# Side-chain swaps in an antibody Fv against YhbY

## The starting design

The starting design was an antibody Fv, a pair of heavy and light variable domains, set against the ribosome assembly RNA-binding protein YhbY from Eubacteriales. All structures and binding changes described here were predicted by computer, not measured.

Target sequence: MINGKQRAMLRKMGNRLDPTIQIGKGGINENVINEARRELFDKELVKISVLRNVPESTKQISDEIARQTGAEVVQVIGRKFVLYKRNEEEPIIML

Starting design: VH: EVQLQQSGPELEKPGASVKISCKASGYTFTDYIMNWVKQSNGKSLEWIGNIIPLFELVSYNQKFKGRATLTVDKSSSTAYMQLKSLTSEDSAVYYCARSELRSKYFHYWGQGTTLTVSS VL: DIQMTQSPASLSASVGETVTITCRASKNIGSKLAWYQQKQGKSPQLLVYNADNLAEGVPSRFSGSGSGTQFSLKINSLQPEDFGSYYCQHYKELPLTFGGGTKLEIK

Residues are numbered sequentially along each chain, not by an antibody numbering scheme. Binder residues are marked heavy or light, and every swap was in the heavy chain.

The heavy chain made most of the contacts. In CDR-H2, heavy L54 lay against target L17 and K43, while heavy F55 covered both along with M13, L45 and I93. Heavy E56 formed a salt bridge with target R16, whose backbone accepted a hydrogen bond from heavy K74 in the framework. Heavy D31, in CDR-H1, paired with target K43.

In CDR-H3, heavy L101 rested on target K43 and I92. Heavy R102 formed a salt bridge with target D42 and hydrogen bonds to the backbone of D42 and E90. Light K32 added a salt bridge to target E90.

## Trial 1: L to F at heavy position 101

Once L to F at position 101 was adopted, the binder was predicted to hold the target more tightly. Phenylalanine kept leucine's contacts with target K43 and I92 and also reached D42, so its broad ring probably covered this surface better. Nearby, heavy I52 met target I92, and heavy R102 lost its salt bridge to D42 but settled against that residue and F41. The variant became the running best.

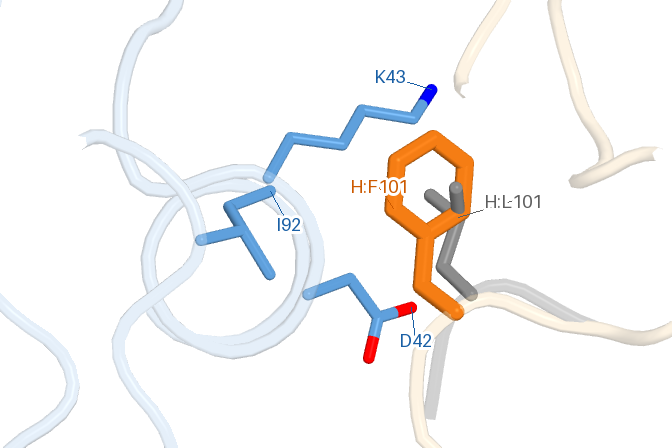
Heavy L to F at position 101 beside target D42, K43 and I92, with the old binder laid onto the new pose (old side chain gray, new orange, target residues blue). Only one of the repeated predictions is pictured each time, with dashes for its possible hydrogen bonds; the description keeps to bonds found in a majority of the models.

## Trial 2: L to Q at heavy position 57

The variant with L to Q at position 57 was predicted to be a worse binder than the running best. Leucine, in CDR-H2, had touched target M13 and I93. Glutamine kept I93 and formed a hydrogen bond to the backbone of I92, but left M13. In this setting the polar bond apparently did not repay the lost hydrophobic contact, and leucine stayed.

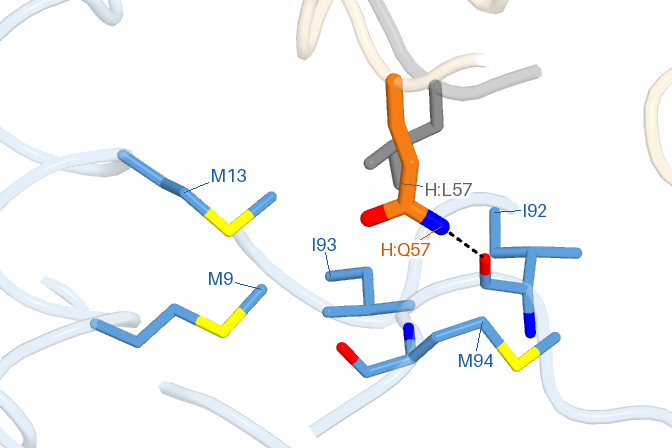
Heavy L to Q at position 57, with target M9, M13, I92, I93 and M94.

## Trial 3: F to I at heavy position 55

For predicted binding, F to I at position 55 was very harmful. The ring had spanned target M13, L17, K43, L45, I92 and I93, a largely hydrophobic patch. The variant could not be placed reliably on the target, so its contacts are unknown, but the smaller isoleucine may have left too much of the patch uncovered. The swap was dropped.

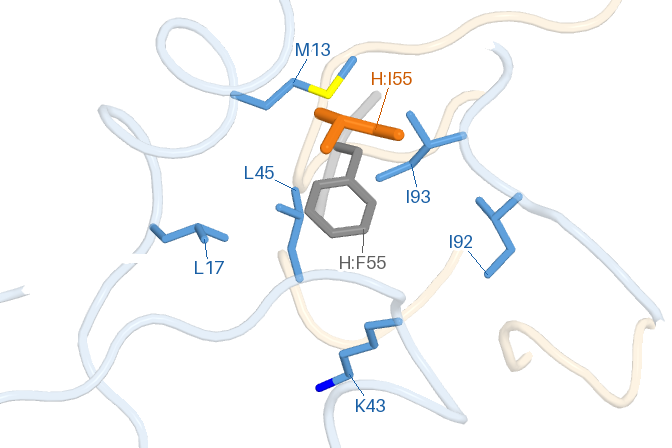
Heavy F to I at position 55, with target M13, L17, K43, L45, I92 and I93.

## Trial 4: L to F at heavy position 54, F to I at 55, L to Q at 57

The variant combining L to F at position 54, F to I at 55 and L to Q at 57 probably bound more strongly, according to the prediction. Heavy F54 retained target L17 and K43 and added I92, while heavy I55 touched only M13 and I93. Heavy Q57 lay along target I93 and M94 and hydrogen bonded to the backbone of I92 and M94. Heavy R102 regained its salt bridge to target D42.

Two of these swaps had been unfavorable singly, so their effects depended on their neighbors. Plausibly, moving the ring to position 54 made a smaller residue acceptable at 55 and let glutamine sit better. The swap at 54 was never tried alone, so the credit belongs to the set, which was carried forward whole.

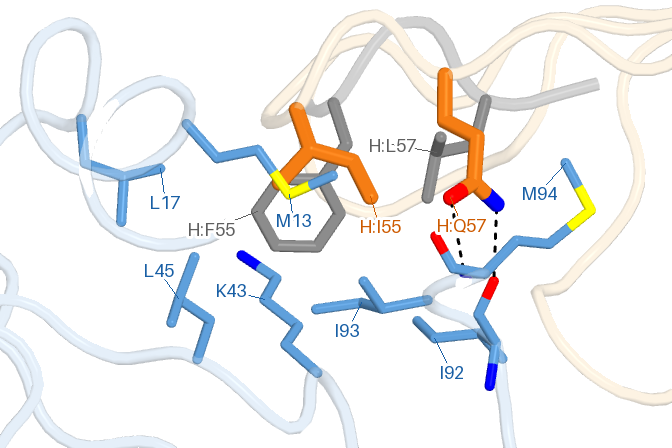
Heavy F to I at position 55 and L to Q at 57, with target M13, L17, K43, L45, I92, I93 and M94.

## Trial 5: I to Y at heavy position 55

The predicted outcome of I to Y at position 55 was a large loss of affinity. Tyrosine kept target I93, reached K43 and L45 and hydrogen bonded to the K43 backbone, but gave up M13. Heavy F54 lost target I92, heavy Q57 lost I93, and heavy R102 lost its salt bridge to D42. A ring had fitted here beside heavy L54, so crowding beside F54, or the added hydroxyl, may have been responsible. Isoleucine was retained.

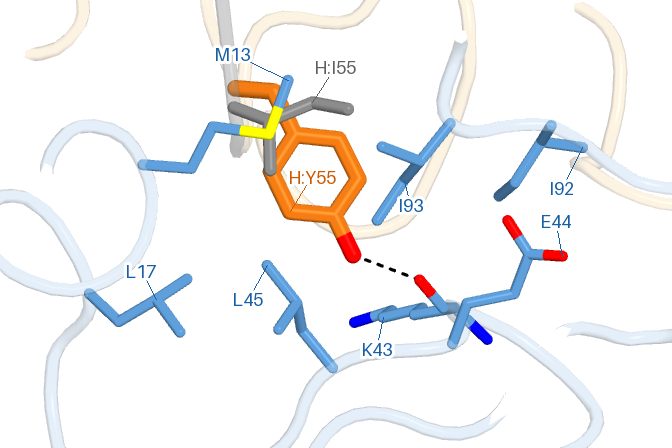
Heavy I to Y at position 55, with target M13, L17, K43, E44, L45, I92 and I93.

## Trial 6: E to D at heavy position 56

The binder with E to D at position 56 underperformed the running best in the prediction. Glutamate had only grazed target R16 in this comparison, whereas aspartate formed a salt bridge with it. However, heavy K74 came close to the like charge of R16, heavy F54 and R102 left target I92, and the salt bridge to D42 broke. The shorter acid may have reached its partner at the expense of the wider fit. It was not kept.

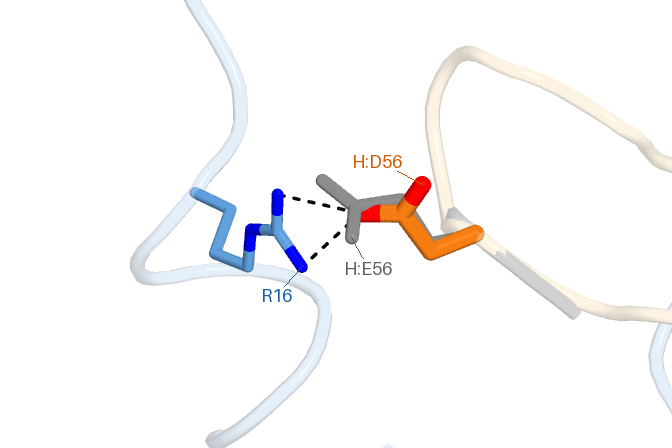
Heavy E to D at position 56, with target R16.

## Trial 7: F to W at heavy position 54

With F to W at position 54 in place, the binder was expected to bind more loosely. Tryptophan still lay against target L17 and K43 but lacked phenylalanine's contact with I92. The larger ring system presumably could not settle into the same space, and phenylalanine stayed.

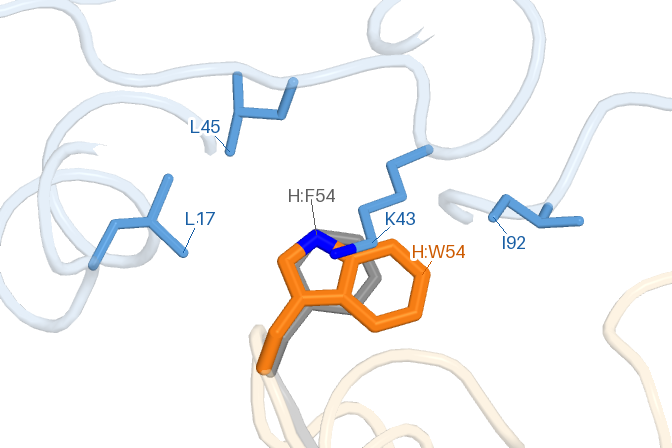
Heavy F to W at position 54, with target L17, K43, L45 and I92.

## Trial 8: Q to L at heavy position 57

The variant with Q to L at position 57 was modelled as a far worse binder than the running best. Leucine, which has no side-chain hydrogen bonding groups, lost the bonds to the target backbone at I92 and M94 and merely brushed I92. This reversed trial 2: with heavy F54 and I55 present, glutamine was preferred, perhaps because leucine no longer rested on target M13 and I93. Glutamine was retained.

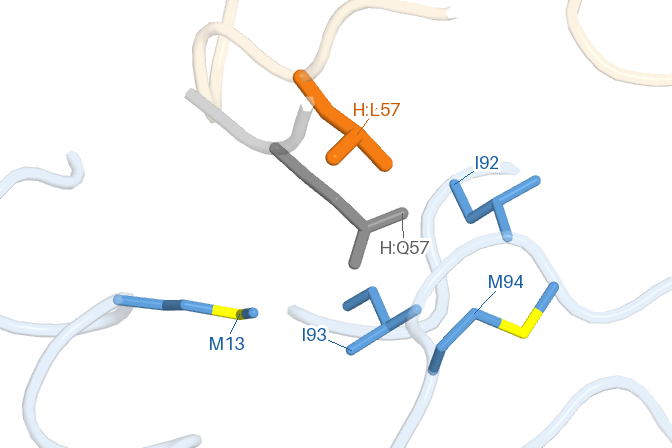
Heavy Q to L at position 57, with target M13, I92, I93 and M94.

## Trial 9: F to K at heavy position 54, F to H at 101, R to T at 102

Together, F to K at position 54, F to H at 101 and R to T at 102 were highly detrimental to predicted binding. No dependable pose emerged. Both phenylalanines had touched target K43 and I92, and the arginine had bonded to D42 and the backbone of F41, D42 and E90. Lysine may also have been repelled by target K43, but the causes cannot be separated. The set was discarded.

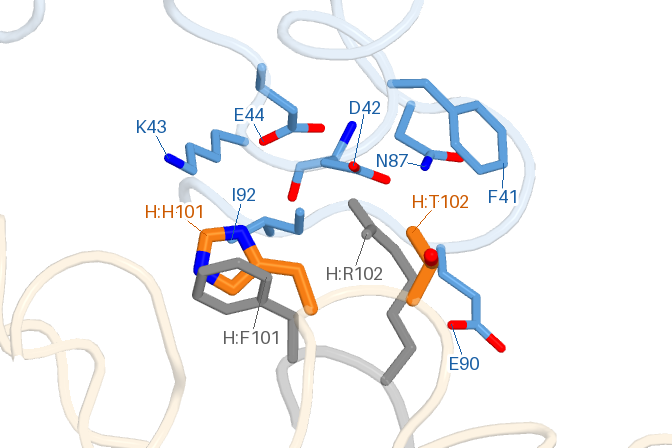
Heavy R to T at position 102 and F to H at 101, with target F41, D42, K43, E44, N87, E90 and I92.

## Trial 10: D to T at heavy position 31

The variant with D to T at position 31 was computed to bind much less strongly. Neutral threonine could not replace aspartate's salt bridge and scarcely met target K43. Heavy F54 and R102 also lost target I92, and heavy R102 lost its salt bridge to D42, although heavy K104 gained one to E90. The acid may have steadied the lysine against which both binder rings lay. Aspartate stayed.

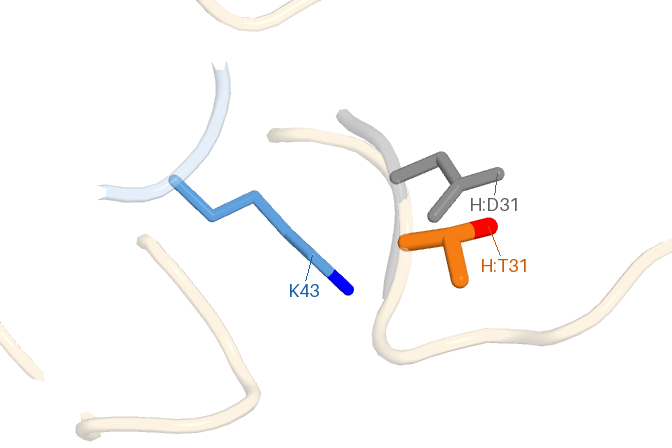
Heavy D to T at position 31, with target K43.

## Trial 11: F to I at heavy position 54, I to E at 55, F to Y at 101

For F to I at position 54, I to E at 55 and F to Y at 101, the prediction was a steep fall in affinity. The binder's placement was uncertain. Putting a charge where isoleucine had met hydrophobic target M13 and I93 could have been costly, as could altering both rings beside I92, but no single swap could be blamed. None was kept.

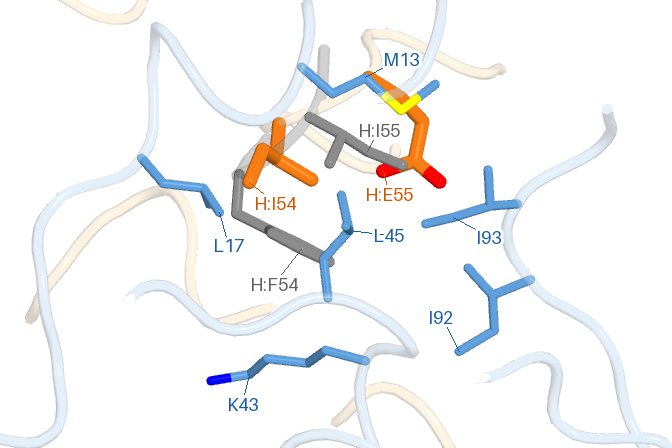
Heavy F to I at position 54 and I to E at 55, with target M13, L17, K43, L45, I92 and I93.

## Trial 12: D to Y at heavy position 31

The binder with D to Y at position 31 fell far short of the running best in predicted binding. Tyrosine rested on target T20 instead of pairing with K43, and the other contacts shifted as in trial 10. Similar results from a small and a large neutral residue suggested that the missing charge mattered more than size. Aspartate was again retained.

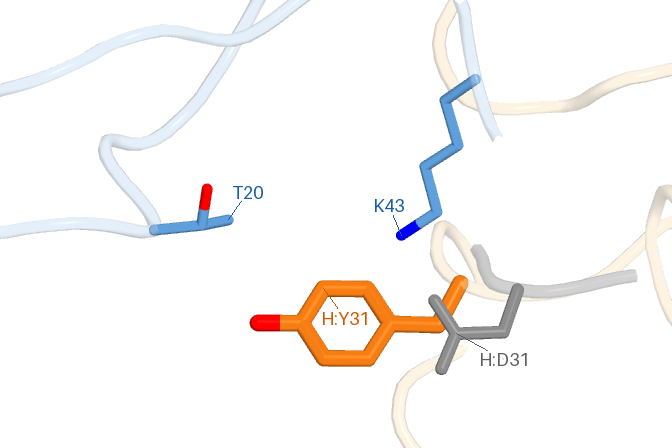
Heavy D to Y at position 31, with target T20 and K43.

## Trial 13: I to T at heavy position 33

After I to T at position 33, the binder was predicted to bind more tightly. Neither residue at this CDR-H1 position touched the target consistently, so the contacts did not explain the gain. An indirect effect on the neighboring loops is only a guess. The variant became the running best.

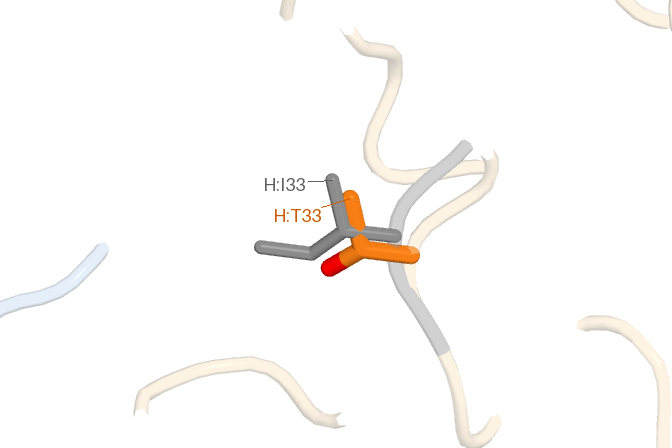
Heavy I to T at position 33, with no target residue close enough to be drawn.

## Trial 14: S to R at heavy position 59

The variant with S to R at position 59 was expected to be a poorer binder than the running best. Arginine lay against target M94, which serine had hardly reached. Meanwhile heavy Q57 lost its hydrogen bond to the target I92 backbone and its contact with I93. The long side chain probably disturbed a more useful neighbor, and serine stayed.

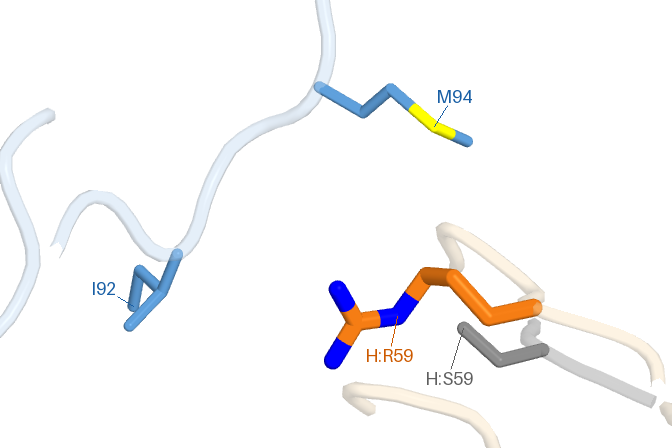
Heavy S to R at position 59, with target I92 and M94.

## Trial 15: D to N at heavy position 31, I to D at 52, R to H at 102

For modelled binding, D to N at position 31, I to D at 52 and R to H at 102 were severely damaging together. No trustworthy arrangement of the complex was found. The swaps removed the charged partners of target K43 and D42 and put an acid near hydrophobic I92, which heavy I52 had lightly touched. Any of these could have contributed, and all were dropped.

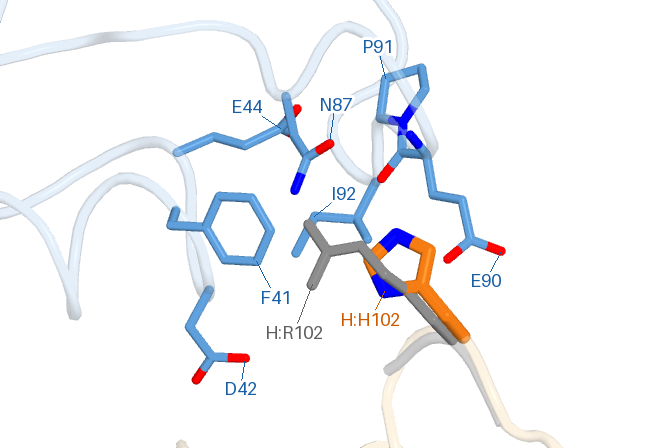
Heavy R to H at position 102, with the variant laid onto the earlier design's pose beside target F41, D42, E44, N87, E90, P91 and I92.

## Trial 16: D to E at heavy position 31, F to Q at 54, I to M at 55

The variant with D to E at position 31, F to Q at 54 and I to M at 55 was predicted to bind far less strongly. Its position on the target was unresolved. Glutamate preserved the charge and methionine the hydrophobicity, so losing the ring against target L17, K43 and I92 was a plausible, though unproven, cause. The running best was unchanged.

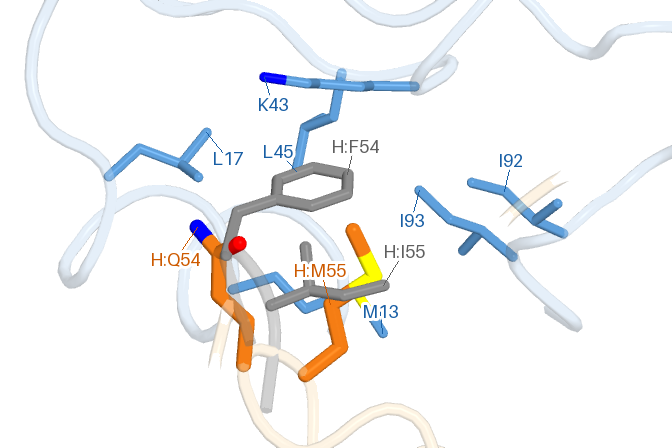
Heavy I to M at position 55 and F to Q at 54, with target M13, L17, K43, L45, I92 and I93.

## Trial 17: T to Q at heavy position 30, E to Q at 56, Q to I at 57

With T to Q at position 30, E to Q at 56 and Q to I at 57, the prediction was little change in affinity. Heavy Q56 lacked the salt bridge that glutamate made here with target R16, and heavy I57 kept I93 but lost M94 and the backbone hydrogen bonds. Heavy Q30 hydrogen bonded to target D18, where threonine had only skimmed K43, and heavy K74 gained a salt bridge to D18. Gains and losses may have cancelled. The set was not adopted.

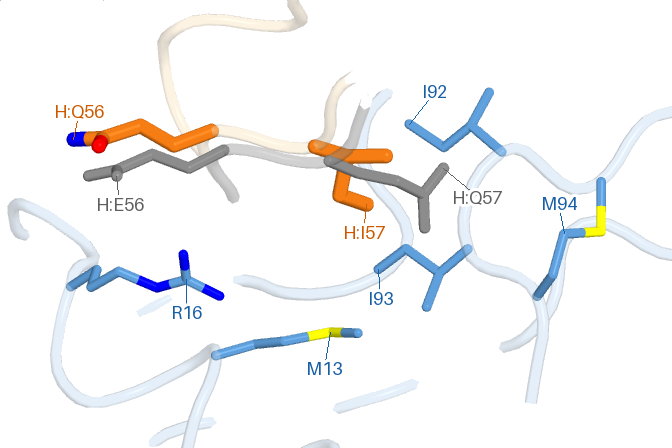
Heavy Q to I at position 57 and E to Q at 56, with target M13, R16, I92, I93 and M94.

## The final design

The overall best came from trial 13 and carried heavy T33, F54, I55, Q57 and F101. It was predicted to bind far better than the starting design, through a confidently modelled interface.

Final design: VH: EVQLQQSGPELEKPGASVKISCKASGYTFTDYTMNWVKQSNGKSLEWIGNIIPFIEQVSYNQKFKGRATLTVDKSSSTAYMQLKSLTSEDSAVYYCARSEFRSKYFHYWGQGTTLTVSS VL: DIQMTQSPASLSASVGETVTITCRASKNIGSKLAWYQQKQGKSPQLLVYNADNLAEGVPSRFSGSGSGTQFSLKINSLQPEDFGSYYCQHYKELPLTFGGGTKLEIK

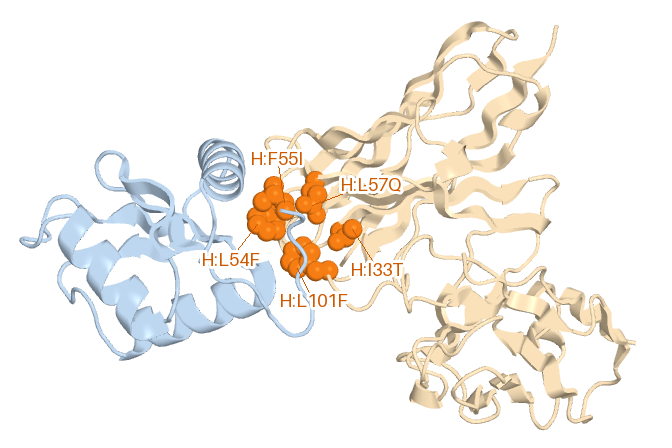
The whole final complex, with the target pale blue, the binder pale orange and side chains that differ from the start shown as orange spheres.

## What this target wants from a binder

The predictions favored a hydrophobic center ringed by matched charges. Target K43 and I92 were flanked by phenylalanines at heavy positions 54 and 101, while a compact hydrophobic residue at 55 covered M13 and I93. With those neighbors, glutamine at 57 bonded to the target backbone at I92 and M94, although isoleucine was tolerated alongside other swaps.

Among the charges, the clearest preference was for aspartate at heavy position 31, opposite target K43. Heavy R102 served target D42 and the nearby backbone, though it was never swapped alone. Heavy E56 paired with target R16, and light K32 with E90. Threonine was favored at heavy position 33 without an evident contact.

The predictions argued against neutralizing heavy position 31, shortening the acid at 56, and adding bulk through tryptophan at 54, tyrosine at 55 or arginine at 59. They also favored treating heavy positions 54, 55 and 57 as a unit, since the side chain that suited one depended on its neighbors.